The target is a pyridoxamine 5'-phosphate oxidase N-terminal domain-containing protein from Chloroflexota.

Target sequence: MQLDKIEEIVALNNSAVFTTFRRNGAVQMSIVTVGVLNNGVAFTISPGSAKLSNLRRNPRCSLMVSQSDWRDYAVLEGNAQILSPDTTSIEELRLTLREVYRAGSGKEHPDWEEFDQAVKEDRRSAIIVVPEHIYYGNAG

Starting minibinder: MLSFEEALRRLKRSIRLFPGPKPMSEEEMEEILRKAFEAYERGERLSDEDLDKLEALVDSPYGGFVPLEVLEFARKNR

Predicted complex (target, then binder):
Amino acid sequence: MQLDKIEEIVALNNSAVFTTFRRNGAVQMSIVTVGVLNNGVAFTISPGSAKLSNLRRNPRCSLMVSQSDWRDYAVLEGNAQILSPDTTSIEELRLTLREVYRAGSGKEHPDWEEFDQAVKEDRRSAIIVVPEHIYYGNAG
Amino acid sequence: MLSFEEALRRLKRSIRLFPGPKPMSEEEMEEILRKAFEAYERGERLSDEDLDKLEALVDSPYGGFVPLEVLEFARKNR
């Protein structure tokens, strides 16, 4: 799956609409900060979020990235890979969470030691949305 | 369960360390966190408006610091 156009959009606006499915089948939406990583689009989440609970039950999800004026956009449909403290070694998760930050911001964090301590204490997870289908739209 | 002071500290740290879209101002996020803890401690109902704000916080990147007990109490008394 080619992610070049996604990466171009994300470089201009790394906020994305992320959707998961509630137990009753309704869509749950939230805004996440994303970066292109490996073969997907990644972000981090805290353990108490509704989206993490939904993904553990059903990894099916969608993600819309768009320019800030909403003119050009892409929608990724696929499944989430979840890297959590429960399932991923401490060292692998630490490195992955740093890579998600780099992918989303395009920068090194000014204090990686503080970053690592916070993500560990807060038990943050990494989510990588692996697309099965991508489609594009524009308002023009 | 996290205390209010510790939850607030982690919320502020998260906003600083993980910049991203906020569902409301930082001051509003801090205030709804405080109201949710106070309601839990006092056994009181949040207003419908405040419950909506709490749900928005919980669904945001910054919502992981609301203890489950506080959140479930707020939802039960809606």

Every structure and outcome here is computed, and none rests on a binding measurement.

We begin with R13H. In the baseline, our best design so far, the binder's Arg13 sits on its first helix, lying against the target's Ala118 and forming salt bridges with Glu121 and Asp122. The variant comes out behind in the prediction. Histidine hydrogen-bonds to the target's Glu114 instead, and the binder's Arg9 also loses its bridge to Glu121. A short, largely neutral ring probably suits this acidic patch less well.

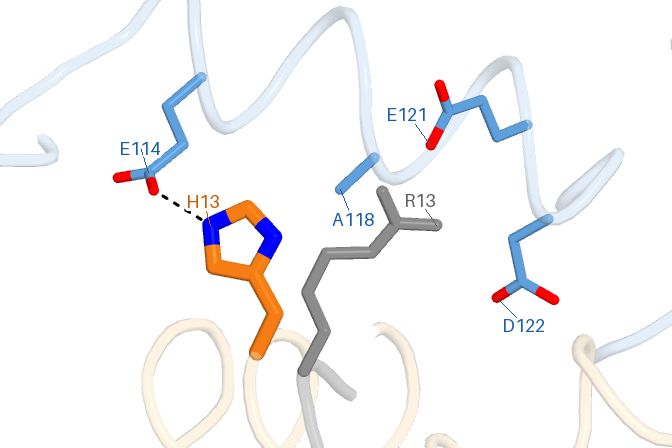
R13H beside the target's Glu114, Ala118, Glu121 and Asp122, with the old side chain gray, the new one orange and target residues blue. These views use one predicted model apiece and draw its polar contacts as dashes; the text follows the consensus of the predictions, so the two can differ.

Now take R13L, L17V and D59N together. Besides Arg13, these replace Leu17, which rests on the target's Glu114, and Asp59 on the third helix, whose backbone hydrogen-bonds to the target's Lys51. By the model, this variant is less likely to bind. It has no reliable placement, so we cannot apportion blame.

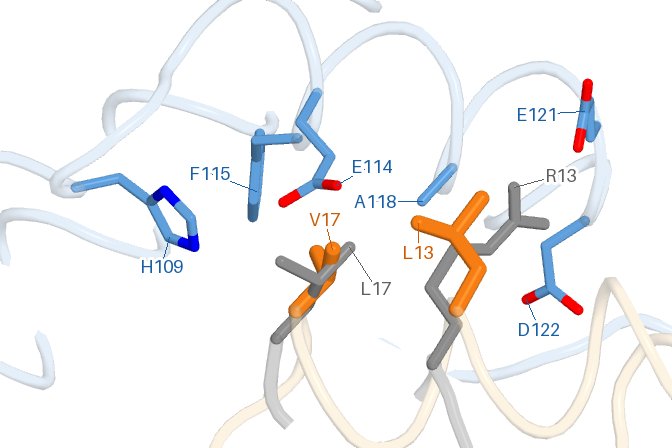
L17V and R13L near the target's Glu114, Phe115, Glu121 and Asp122.

Next come R16F, F18R and V58I. The binder's Arg16 pairs with the target's Glu114, Phe18 reaches from a loop to Phe115, Val119 and Arg124, and Val58 grazes Gly48 and Ser49. The prediction puts this variant far behind, with its position uncertain. Removing both a salt bridge and a hydrophobic contact may be too much.

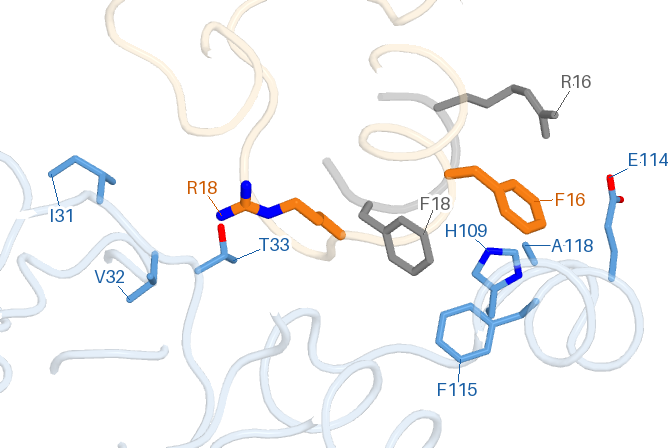
F18R and R16F with the target's Ile31, His109, Glu114 and Phe115.

F18Y adds a hydroxyl to that ring beside the target's Phe115, Val119 and Arg124. The variant comes out level in the prediction, and the baseline stays. Tyrosine keeps those contacts and adds a hydrogen bond to the target's Asp122, suggesting that the ring is what counts.

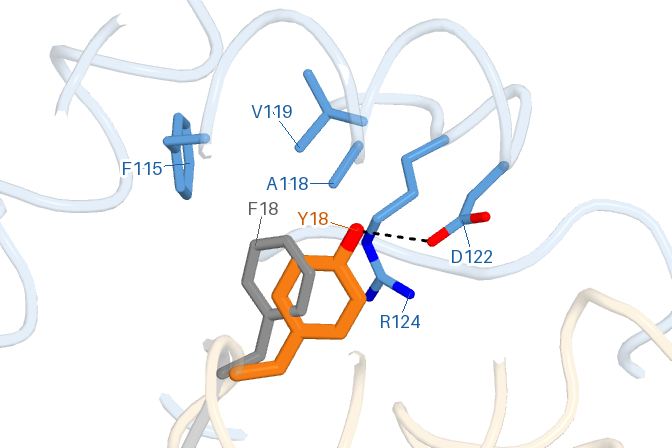
F18Y among the target's Phe115, Val119, Asp122 and Arg124.

With R13Q we return to the arginine that bridges to the target's Glu121 and Asp122. By the model, binding is about as likely as before, and we keep arginine. Glutamine gives up those bridges and hydrogen-bonds to the target's Glu114. So charge seems dispensable here. Histidine found the same partner and fared worse; perhaps flexibility makes the difference.

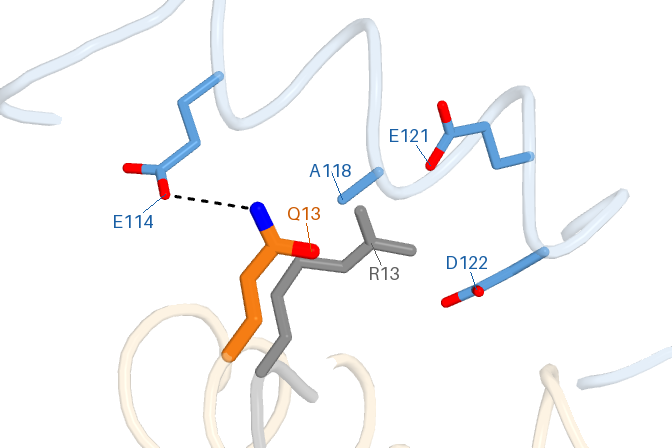
R13Q with the target's Glu114, Ala118, Glu121 and Asp122.

What about R13F, at the same position facing the target's Ala118 and its acidic neighbours? This variant is far less likely to bind, by the model, which cannot place it with confidence. A rigid, nonpolar ring plausibly has little to offer the surrounding carboxylates.

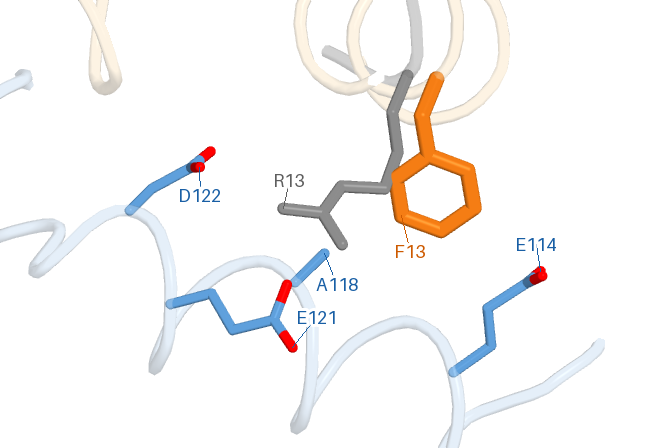
R13F near the target's Glu114, Ala118, Glu121 and Asp122.

Consider L17E, F18Q and D52E. Leu17 touches the target's Glu114, Phe18 meets Phe115, Val119 and Arg124, and the binder's Asp52 has no lasting partner. The combination falls far behind in the prediction. No dependable complex emerges, possibly because two neighbouring hydrophobic residues have turned polar.

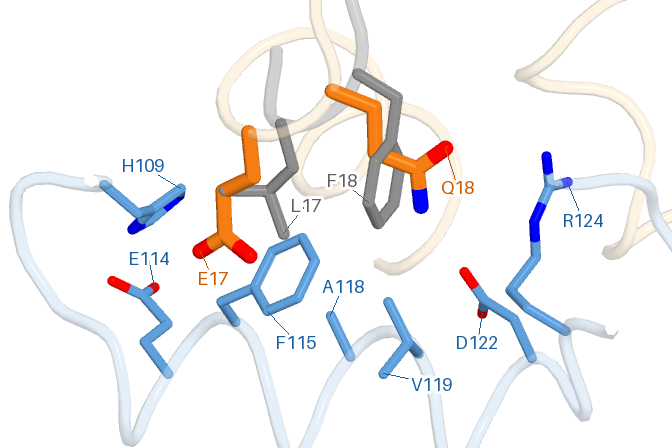
F18Q and L17E with the target's Glu114, Phe115, Val119 and Arg124.

Another variant combines R10K, P21L and S60K. The binder's Arg10 brushes the target's Glu121 and Asp122, Pro21 leans on Ile31, and Ser60 skims Lys51. The model rates it less likely to bind. Its placement is unsettled, and the contacts offer no clear explanation.

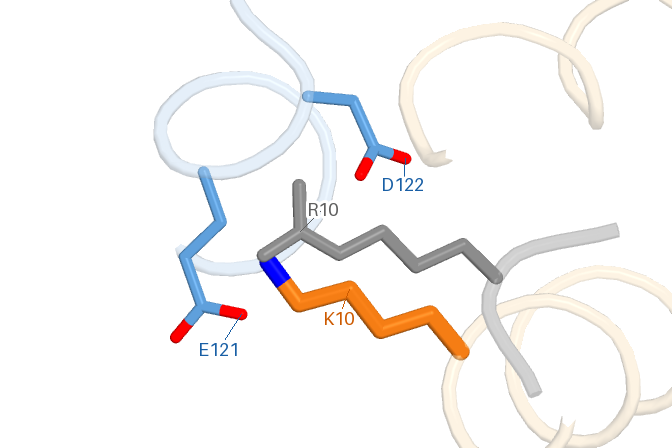
R10K beside the target's Glu121 and Asp122.

Now we isolate F18R, replacing the ring that meets the target's Phe115, Val119 and Arg124. It comes out far behind in the prediction, again without a trustworthy arrangement. Presumably a positive charge fits poorly between hydrophobic residues and another arginine. This replacement alone could account for the earlier result with R16F and V58I.

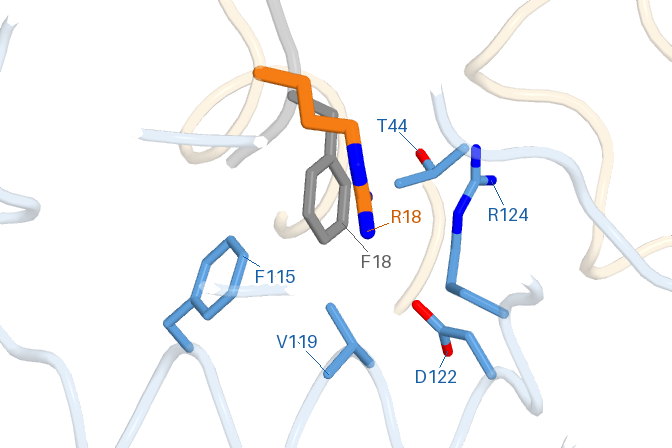
F18R among the target's Phe115, Val119, Asp122 and Arg124.

D59E lengthens by one carbon the aspartate whose backbone hydrogen-bonds to the target's Lys51. By the model, the variant is far more likely to bind, and it becomes the baseline. Glutamate keeps that bond, forms a salt bridge with Lys51, nestles against the target's Ser49 and Ala50, and hydrogen-bonds to the backbone of Ala50. Extra reach probably allows all this at once. The bridge alone seems insufficient, since Asp59 also formed it in R13H, F18Y and R13Q without any overall gain.

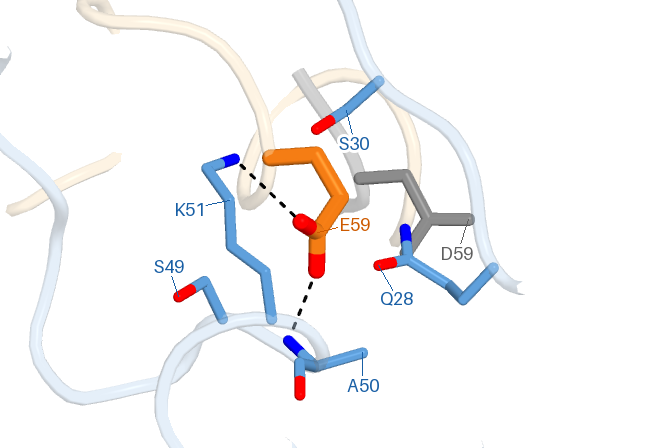
D59E with the target's Ser49, Ala50 and Lys51.

From here we try E59A, G64S and F65Y. Glu59 holds the network we just saw, while in a binder loop Gly64 lightly touches the target's Ser46, Pro47 and Asp122, and Phe65 now only grazes Asp122. The variant comes out behind in the prediction. The binder shifts: Ala59 makes a backbone hydrogen bond with the target's Ile31, Ser64 meets Ser46, and Tyr65 hydrogen-bonds to Asp122 and Arg124. Losing the glutamate is the likeliest cause, though it is not isolated.

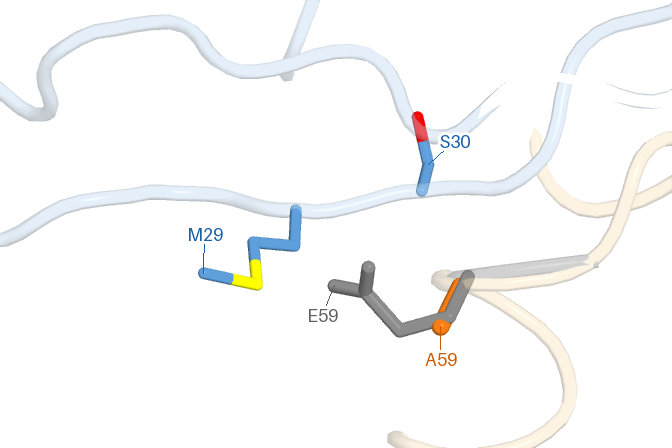
E59A near the target's Met29 and Ser30, with the old binder laid onto the new pose.

F65A trims away the ring that grazes the target's Asp122. The prediction puts this variant ahead, so we carry it forward. Alanine makes no steady contact, which leaves the gain unexplained by the interface. Perhaps the binder's loop settles more easily without the bulk.

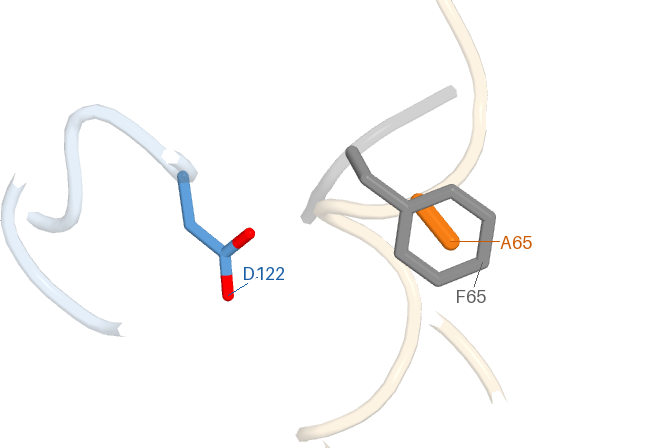
F65A and the target's Asp122.

On this baseline we revisit F18R, with Phe18 still against the target's Phe115, Val119 and Arg124. By the model, it is less likely to bind. This time we can see the contacts: arginine bridges to the target's Asp122 but sits close to the like charge of Arg124 and loses Phe115 and Val119. The bridge apparently cannot pay for that.

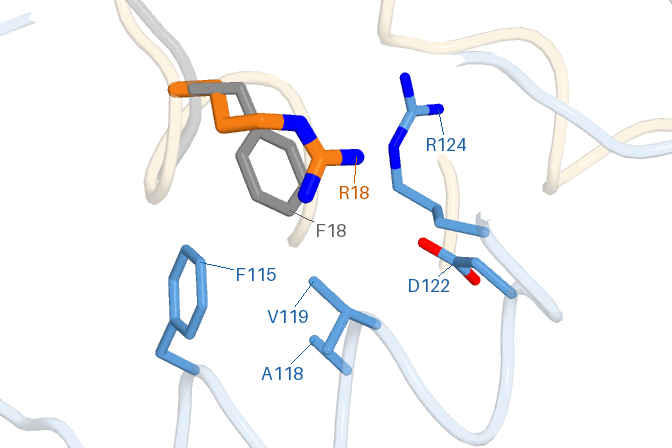
F18R beside the target's Phe115, Val119, Asp122 and Arg124.

Next, R13Y, L17S and L71I. Arg13 currently contacts the target's Ala118 and Glu121, Leu17 rests on Glu114 with a backbone hydrogen bond to His109, and Leu71, on the fourth helix, touches Gly48. This variant lands far behind in the prediction. Tyr13 lies against the target's Glu114 and Ala118, Ser17 hardly reaches the target, Ile71 loses contact, and the binder's Arg16 loses its salt bridge. A loosened first helix is the probable explanation.

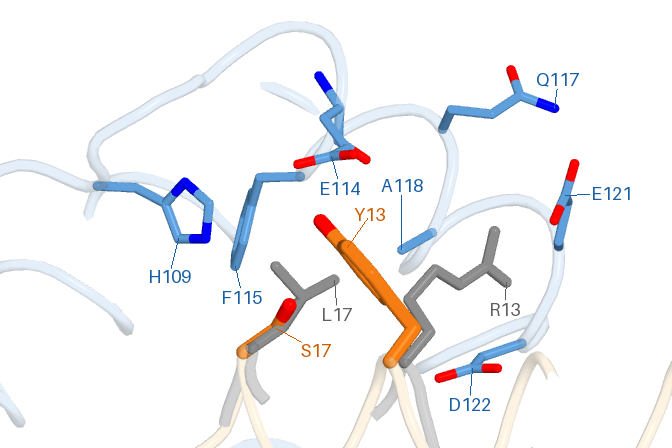
R13Y and L17S with the target's His109, Glu114, Ala118 and Glu121.

L17E on its own replaces the leucine next to the target's His109 and Glu114. The model finds it less likely to bind. Glutamate hydrogen-bonds to His109, but its charge sits near that of Glu114, and repulsion probably outweighs the bond.

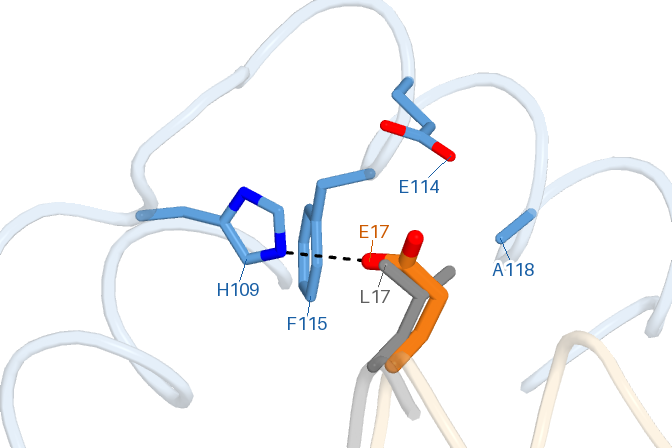
L17E beside the target's His109 and Glu114.

Now L17V, P21I and L71I. Leu17 contacts the target's His109 and Glu114, Pro21 by now only brushes Ser15, Ile31 and Thr33, and Leu71 touches Gly48. The variant comes out ahead in the prediction and becomes the baseline. Val17 keeps leucine's contacts and adds the target's Phe115, Ile21 remains peripheral, and Ile71 loses contact, while the binder's Leu68 gains the target's Pro47. Valine's compact fit may help, but we cannot credit one replacement, and both L17V and L71I also appeared in variants that fell behind.

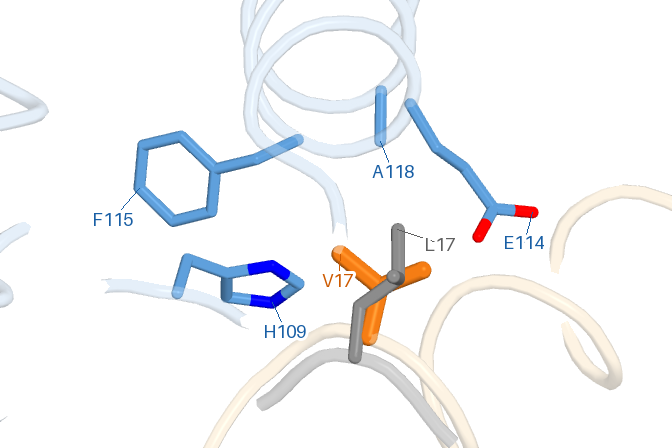
L17V with the target's His109, Glu114 and Phe115.

V17Y replaces the valine that rests on the target's Glu114 and Phe115 and bonds through its backbone to His109. By the model, this variant is less likely to bind. Tyrosine lies against the target's His109, Glu114 and Ala118 and hydrogen-bonds to Glu114, but loses Phe115 and the backbone bond. The ring may be too large to sit as valine does.

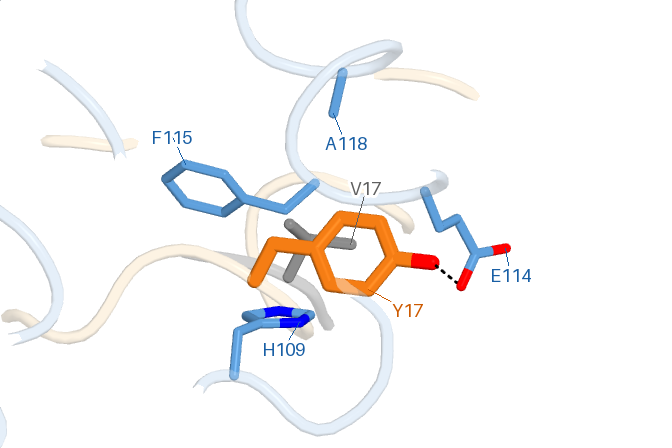
V17Y among the target's His109, Glu114, Phe115 and Ala118.

The best design therefore carries L17V, P21I, D59E, F65A and L71I. It comes out far ahead of the start in the prediction, with a confidently modelled interface.

Final sequence: MLSFEEALRRLKRSIRVFPGIKPMSEEEMEEILRKAFEAYERGERLSDEDLDKLEALVESPYGGAVPLEVIEFARKNR

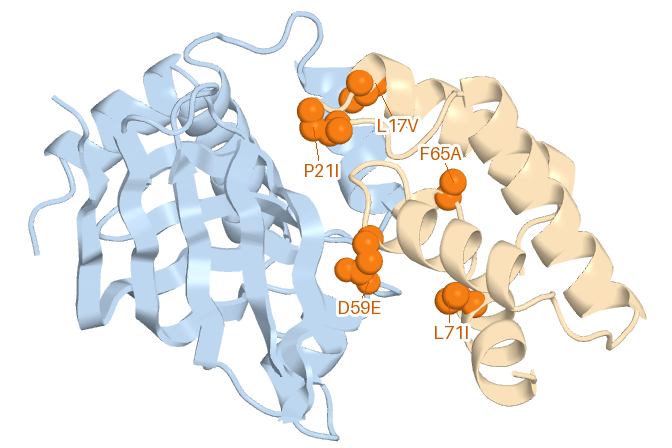
The final complex, target pale blue and binder pale orange, with side chains that differ from the start as orange spheres.

So what does this target want? The predictions favor a binder that engages two regions. At the target's loop and helix from Pro47 to Lys51, they favor glutamate at binder position 59, long enough to reach both Lys51 and the backbone of Ala50. The binder's Val58, Leu68 and Arg75 make supporting contacts there.

Along the target's helix from Glu114 to Asp122, they favor an aromatic ring at binder position 18, phenylalanine or tyrosine, against Phe115 and Val119, and a modest aliphatic side chain at 17. Position 13 does best with a flexible polar residue, arginine or glutamine, while the binder's Arg10 and Arg16 pair with the target's Glu121 and Glu114. At position 65, alanine is preferred to phenylalanine.

The predictions argue against rings at 13, an acid or a bulky ring at 17, and a positive charge at 18. An added hydrogen bond or salt bridge seems a poor trade when it costs hydrophobic contact or brings like charges together.